A nanobody against acyl carrier protein

The starting design is a nanobody that sits against a helical face of its target, acyl carrier protein, using CDR2, CDR3 and part of its framework. The structures and all effects on binding described here come from computation, not experiment.

Target: MIDRIRTLLSGHPMIPLDFSALSDDANLYDAGLTSFASVQMMLALEEEFDIEFPEAMLTRRTFASLANIADAVTQITRKAA

Starting design: QVQLQESGGGLVQPGGSLRLSCAASGSIFSNDVMGWYRQAPGKQREPVAISLSKSLQLYAEPVKGRFTISRDNAQNKVYLQMNSLKPEDTAVYYCWLYERKTRPPSWGQGTQVTVSS

Predicted starting complex, target first:
Amino acid sequence: MIDRIRTLLSGHPMIPLDFSALSDDANLYDAGLTSFASVQMMLALEEEFDIEFPEAMLTRRTFASLANIADAVTQITRKAA
Amino acid sequence: QVQLQESGGGLVQPGGSLRLSCAASGSIFSNDVMGWYRQAPGKQREPVAISLSKSLQLYAEPVKGRFTISRDNAQNKVYLQMNSLKPEDTAVYYCWLYERKTRPPSWGQGTQVTVSS
Repeated sequence: MIDRIRTLLSGHPMIPLDFSALSDDANLYDAGLTSFASVQMMLALEEEFDIEFPEAMLTRRTFASLANIADAVTQITRKAA
Repeated sequence: QVQLQESGGGLVQPGGSLRLSCAASGSIFSNDVMGWYRQAPGKQREPVAISLSKSLQLYAEPVKGRFTISRDNAQNKVYLQMNSLKPEDTAVYYCWLYERKTRPPSWGQGTQVTVSS
């Protein structure tokens, strides 16, 4: 899951982070992620996994690390089942 | 295909105000993501404001407290109210719309805003 997310985001032109250099738990906002880039991440994830993030998950914590993102995507896909 | 057309740009003195409008050729839905980007000469296009829903908006730090994004779904329009304008706000402003069922996003042609004394 995390590796798939890392590959997806590394290719995104509007997300100016080098995800290959970041650990799974690295804080993305500390690495330079902006609130706007986090919206672009959300949209890319919704497209890749065919999901829609609930508004309650649209928090800074949800997008704070690759591990947090993977947990959120996993929760959404499991509840859709 | 939703088409977007910006208007309301122009020349204004520092401290002035402008209201940009973006007319969409199709319906705007409450779950659509819409926003404004700007591009100054020789720079990359950067985000200014994004509306995720009628109750959730994001603003770039340089414009917080000065710019307000709003939407009028009944008229298929998106607005950007720009107050306390500064010379560094000079750019071409682009409207964009992301329909969650339609990919990629739609972009407008841009409207020039020039802030100069």

Residues are numbered sequentially along each chain, not by an antibody scheme. The binder's Pro47, Ile50, Leu58 and Ala60 gather around the target's Phe36, and its Tyr37 hydrogen-bonds to Gln40. In CDR3, Tyr98 rests on the target's Leu43, while Arg100 and Arg103 pair with nearby glutamates. Every mutation is in the binder, and each mutant is made from and compared with the template, the best design so far.

The first mutant has threonine in place of Ser53, a CDR2 residue that grazes the target's Glu55. The mutation seems inconsequential for predicted binding, and the template stays. Threonine also only grazes Glu55, so its extra methyl group apparently finds little to do.

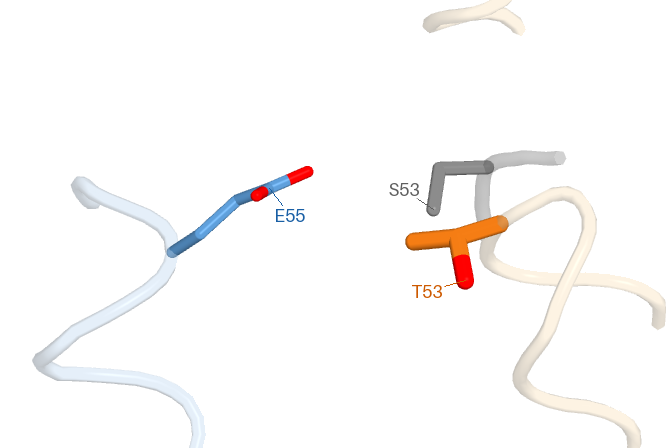
Threonine (orange) in place of Ser53 (gray), with the target's Glu55 (blue). These views use one predicted model apiece and draw its polar contacts as dashes; the text follows the consensus of the predictions, so the two can differ.

Next, phenylalanine, valine and valine replace Ile50, Leu52 and Leu58, which together cover the target's Ser35, Phe36 and Val39. Methionine also replaces Arg100, which forms salt bridges with the target's Glu46 and Glu52. The modelled complex shows essentially unchanged binding, and the template stays. The CDR2 packing persists and extends to the target's Met42, while binder Tyr98 gains a hydrogen bond to Glu47 and Met100 lies against Glu46. These gains may offset the lost salt bridges.

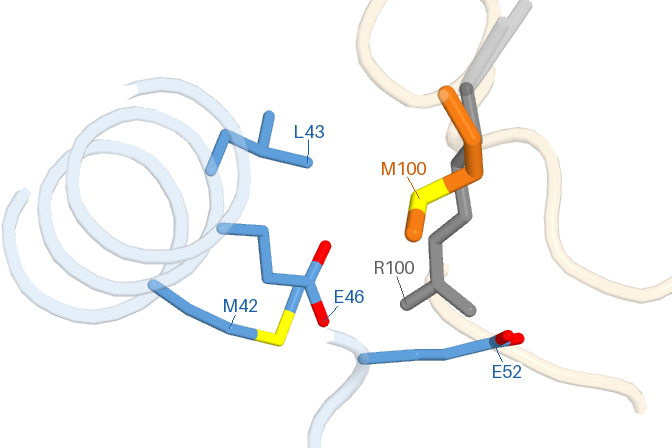
Methionine in place of Arg100, with the target's Met42, Leu43, Glu46 and Glu52.

Another mutant puts phenylalanine and arginine in place of Ser53 and Ser55, both at the edge of the target's Glu55. Glutamine replaces Leu58, which lies on the target's Ser35 and Phe36, and threonine replaces the salt-bridging Arg100. The computed interface is likely worse than the template's, and the mutant is dropped. It has no reliable pose, so contacts cannot identify the cause.

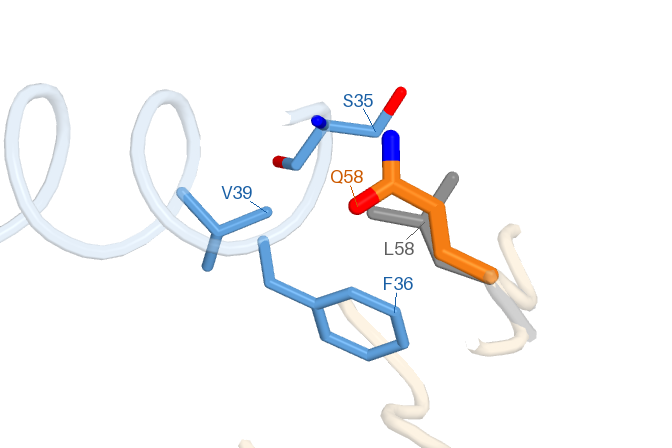
Glutamine in place of Leu58, overlaid on the template's pose, with the target's Ser35, Phe36 and Val39.

Proline in place of CDR1's Asn31, which brushes the target's Glu52, comes with glutamate, phenylalanine and lysine in place of Ser55, Leu58 and Arg100, whose contacts are as above. The predicted grip is looser, and the template stays. The model settles on no convincing arrangement. A glutamate near the target's Glu55 could be repelled, but that is conjecture.

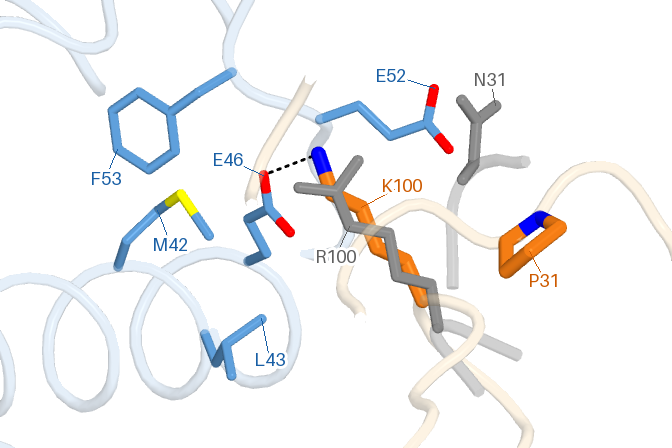
Lysine in place of Arg100 and proline in place of Asn31, with target residues including Glu46 and Glu52.

Tryptophan in place of Tyr98, which rests on the target's Leu43, is tested alone. The larger ring seems to make little difference to predicted binding and is not adopted. Its pose is uncertain, leaving its contacts unknown.

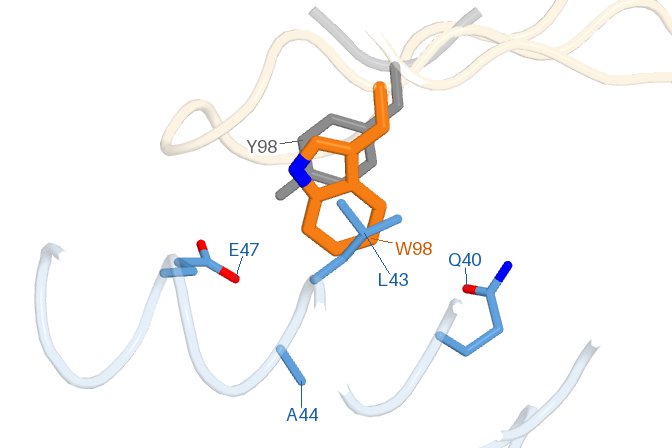
Tryptophan in place of Tyr98, with the target's Gln40, Leu43, Ala44 and Glu47.

Proline and methionine then replace Ile50 and Leu58, both on the target's Phe36. Arginine replaces Tyr98, on Leu43, and isoleucine replaces Arg103, the salt-bridge partner of the target's Glu47. The complex shows impaired binding in the prediction, and these mutations are discarded. No dependable pose emerges. Proline may distort its strand, and isoleucine cannot pair with an acid, but neither effect is isolated.

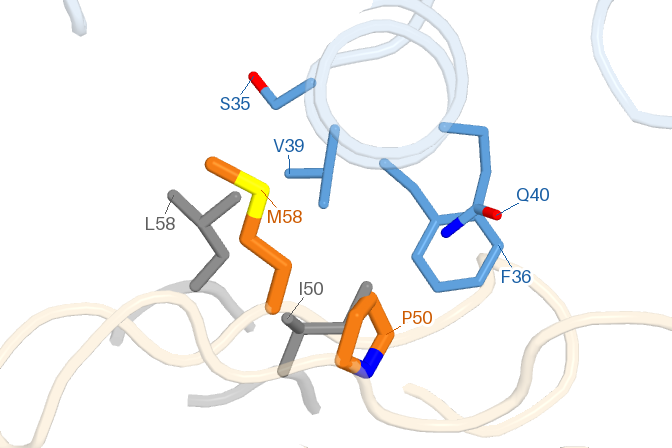
Methionine in place of Leu58 and proline in place of Ile50, with the target's Ser35, Phe36, Val39 and Gln40.

Tryptophan in place of Tyr98 returns with lysine in place of Asn31 and isoleucine in place of Leu56. Asn31 only brushes the target's Glu52, and Leu56 its Glu55 and Leu58. The computed interface is about equal to that of the template, which stays. Lysine forms a salt bridge with Glu52, isoleucine settles against its two neighbors, and tryptophan covers Leu43. Added contacts evidently need not bring a predicted gain.

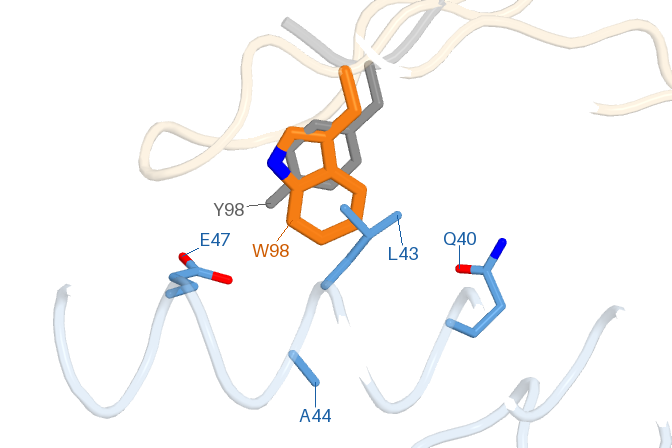
Tryptophan in place of Tyr98, shown among the target's Gln40, Leu43, Ala44 and Glu47.

The next mutant has arginine in place of Pro104, a CDR3 residue with no steady target contact. Its predicted grip is tighter, and it becomes the template. Arg104 makes no lasting contact either, but neighboring Arg103 gains a hydrogen bond to the backbone of the target's Glu46 and a salt bridge with Asp50. Binder Ile50 loses touch with Val39. Removing proline may let the loop shift, or the added positive charge may suit this acidic region.

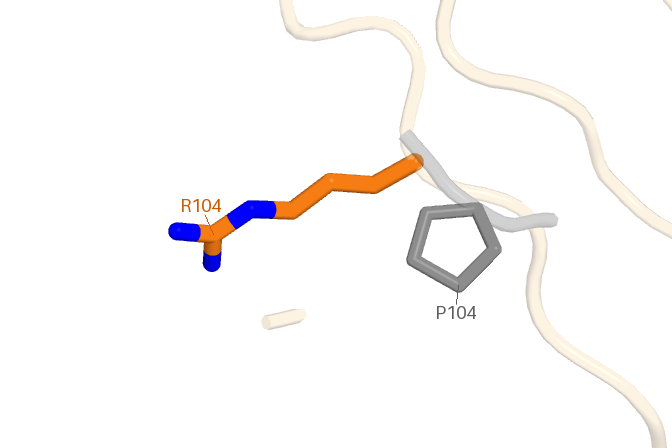
Arginine in place of Pro104, with the previous binder overlaid on the new pose and no target residue near enough to draw.

Threonine in place of Ser53, which now hydrogen-bonds to the target's Glu55, is paired with valine in place of Tyr98, on Leu43. The pair seems unfavorable to predicted binding and is set aside. Threonine keeps the bond and adds packing, valine still reaches Leu43, and binder Leu52 picks up the target's Met42. These contacts do not explain the decline.

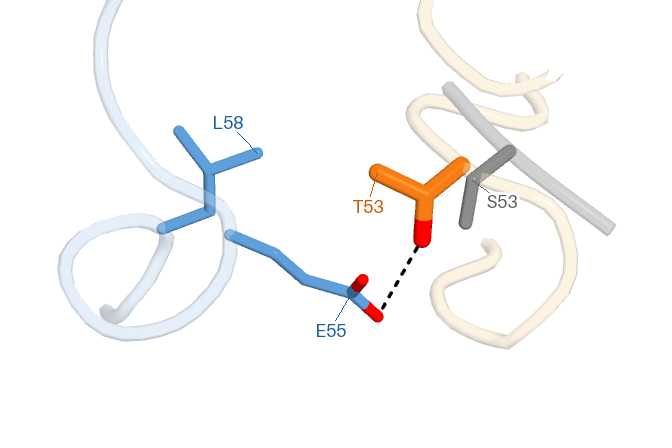
Threonine in place of Ser53, with the target's Glu55 and Leu58.

Valine replaces Leu52, on the target's Val39, and histidine replaces Arg103, which engages its Glu46, Glu47 and Asp50. The modelled complex shows improved binding, and both mutations enter the template. Valine keeps the Val39 contact, histidine lies against Glu46 and Glu47, and binder Arg100 gains packing on Leu43. A closer fit may outweigh the lost Asp50 salt bridge, though neither mutation can be credited alone.

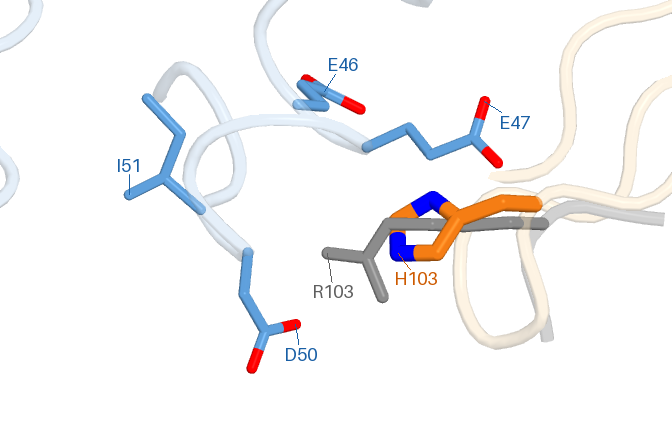
Histidine in place of Arg103, with the target's Glu46, Glu47, Asp50 and Ile51.

Lysine and valine replace Ile50 and Leu58, both on the target's Phe36, while threonine replaces Ser55, now hydrogen-bonded to its Glu55. The computed interface is likely worse, and the template stays. Lysine bonds to the target's Gln40, but binder Tyr37 loses its own bond there, Ala60 leaves Phe36, and Thr55 merely skims Glu55. A charge beside the hydrophobic patch and the lost serine bond are both plausible costs.

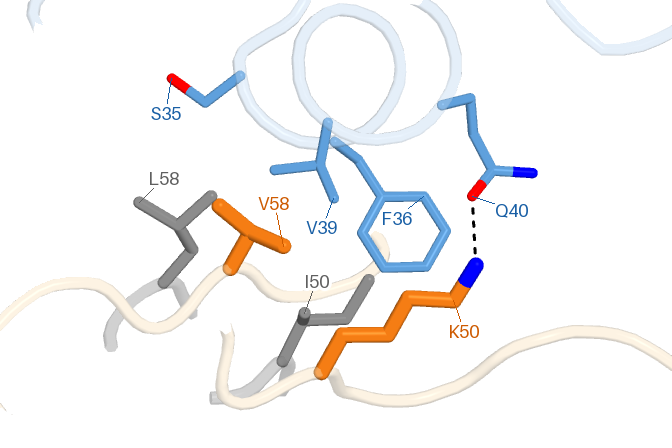
Valine in place of Leu58 and lysine in place of Ile50, with the target's Ser35, Phe36, Val39 and Gln40.

Leucine in place of Ile50, on the target's Phe36, is tested by itself. The predicted grip is no tighter or looser, so isoleucine stays. Leucine touches both Phe36 and Val39, suggesting that either branched hydrocarbon serves.

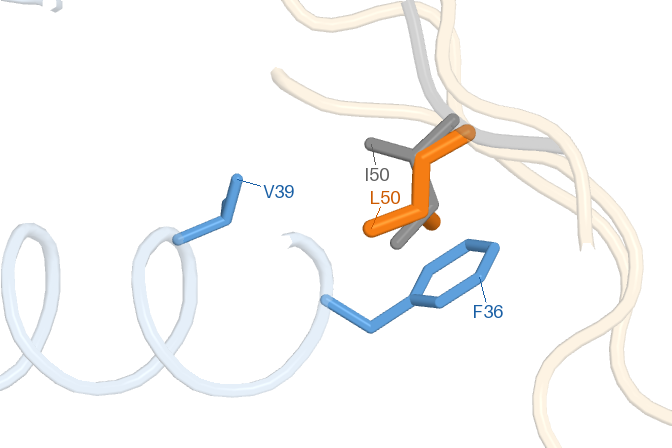
Leucine in place of Ile50, with the target's Phe36 and Val39.

Threonine again replaces Ser53, bonded to the target's Glu55. Isoleucines replace both Leu56, which lies on the target's Leu58, and Thr102, which has no steady contact. The combination seems favorable to predicted binding and becomes the template. Thr53 keeps the bond and also packs against Glu55, Ile56 stays on Leu58, and Ile102 remains clear of the target. The extra packing may help, but it also appeared in a mutant that fared worse, so the cause is unresolved.

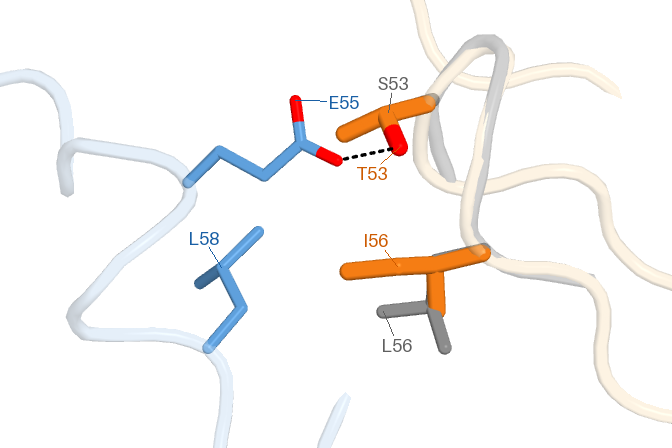
Threonine in place of Ser53 and isoleucine in place of Leu56, with the target's Glu55 and Leu58.

Valine in place of Tyr98, on the target's Leu43, now comes with proline, leucine and serine in place of Lys54, Gln57 and Lys101, none of which steadily touches the target. The complex shows improved binding in the model, and all four are carried forward. Of the new residues only valine makes contact, still on Leu43. Binder Arg100 moves its packing from Leu43 to Met42 and Glu46, and His103 bonds to the Glu46 backbone. The loops may be better seated, although valine's earlier showing suggests that context matters.

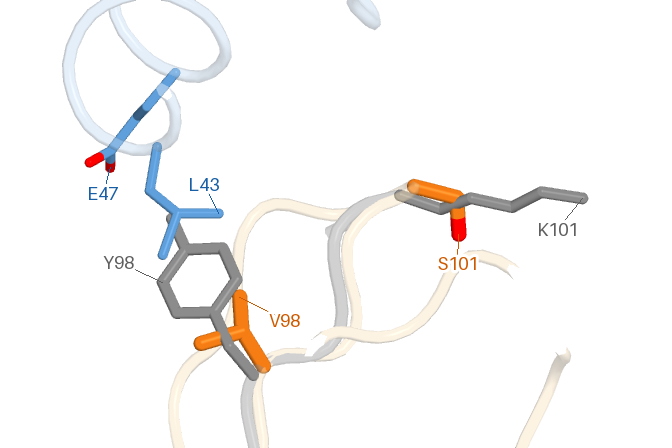
Valine in place of Tyr98 and serine in place of Lys101, with the target's Leu43 and Glu47.

Serine and isoleucine replace Ile28 and Phe29, CDR1 residues without steady contacts, and alanine replaces Ser55, bonded to the target's Glu55. The computed interface is likely worse, and the template stays. Alanine has no hydroxyl to make that bond. Binder Arg100 and His103 also lose their newly gained contacts, so the CDR1 mutations may contribute indirectly.

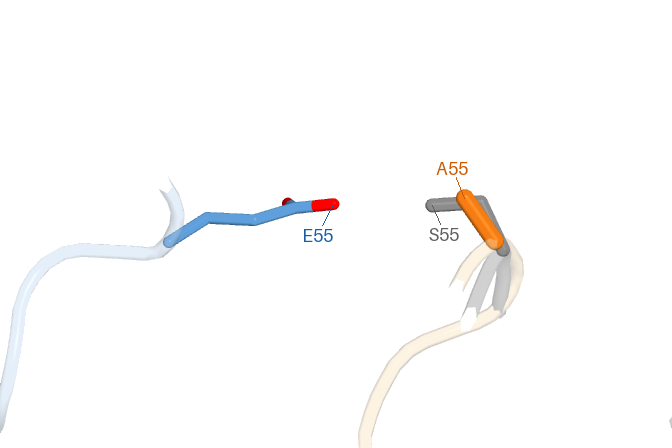
Alanine in place of Ser55, with the target's Glu55.

Phenylalanine in place of Ser55, the partner of the target's Glu55, accompanies methionine in place of Arg100. That arginine lies along the target's Met42, Glu46 and Glu52, forming a salt bridge with Glu46 and a hydrogen bond to the Phe53 backbone. The predicted grip is looser, and the mutant is dropped. Phenylalanine only skims Glu55, methionine keeps some packing but neither polar link, and binder His103 loses its backbone bond. The missing polar interactions probably account for the decline.

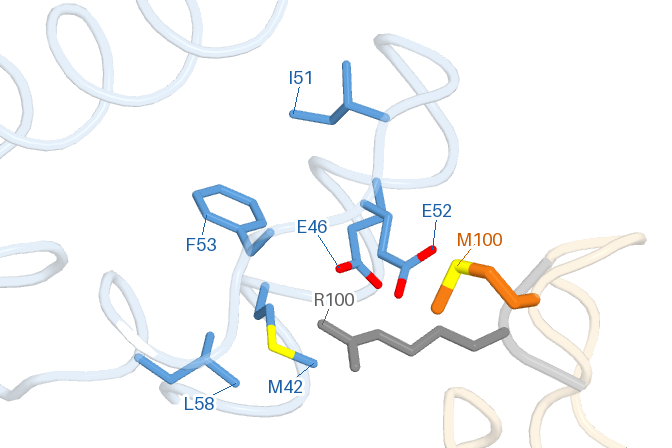
Methionine in place of Arg100, with target residues including Met42, Glu46, Glu52 and Phe53.

The best design is therefore the template carrying Val52, Thr53, Pro54, Ile56, Leu57, Val98, Ser101, Ile102, His103 and Arg104. Its interface is confidently modelled, and its predicted binding is far better than the starting design's.

Final design: QVQLQESGGGLVQPGGSLRLSCAASGSIFSNDVMGWYRQAPGKQREPVAISVTPSILLYAEPVKGRFTISRDNAQNKVYLQMNSLKPEDTAVYYCWLVERSIHRPSWGQGTQVTVSS

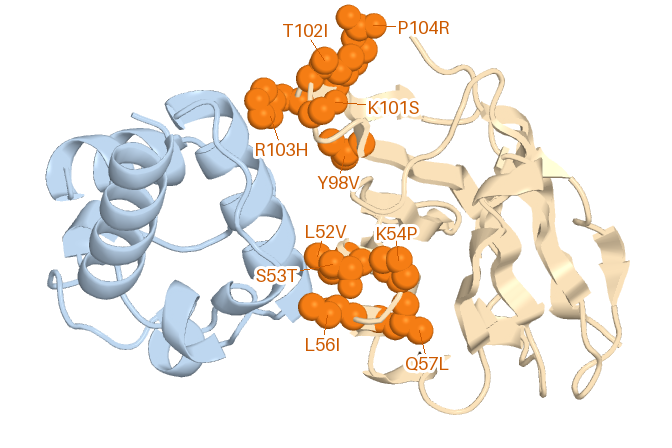
The final complex, with the target in pale blue, the binder in pale orange and side chains that differ from the start as orange spheres.

For this target, the predictions favor hydrophobic cover on the helical face. The binder's Pro47, Ile50, Leu58 and Ala60 meet Phe36, its Val52 meets Val39 and Met42, and its Trp96 and Val98 meet Leu43, with Tyr37 bonding to Gln40 alongside. The acidic rim favors hydrogen-bond donors: small hydroxyl side chains at binder positions 53 and 55 for Glu55, Asn31 for Glu52, Arg100 for Glu46 and the Phe53 backbone, and His103 for the Glu46 backbone and Asp50. Residues off the interface also matter, as arginine in place of Pro104 shows.

The predictions argue against replacing binder Ser55, putting proline or lysine at position 50, or giving up Arg100 without compensating contacts. Those warnings rest on mutants with several mutations, so each is an inference.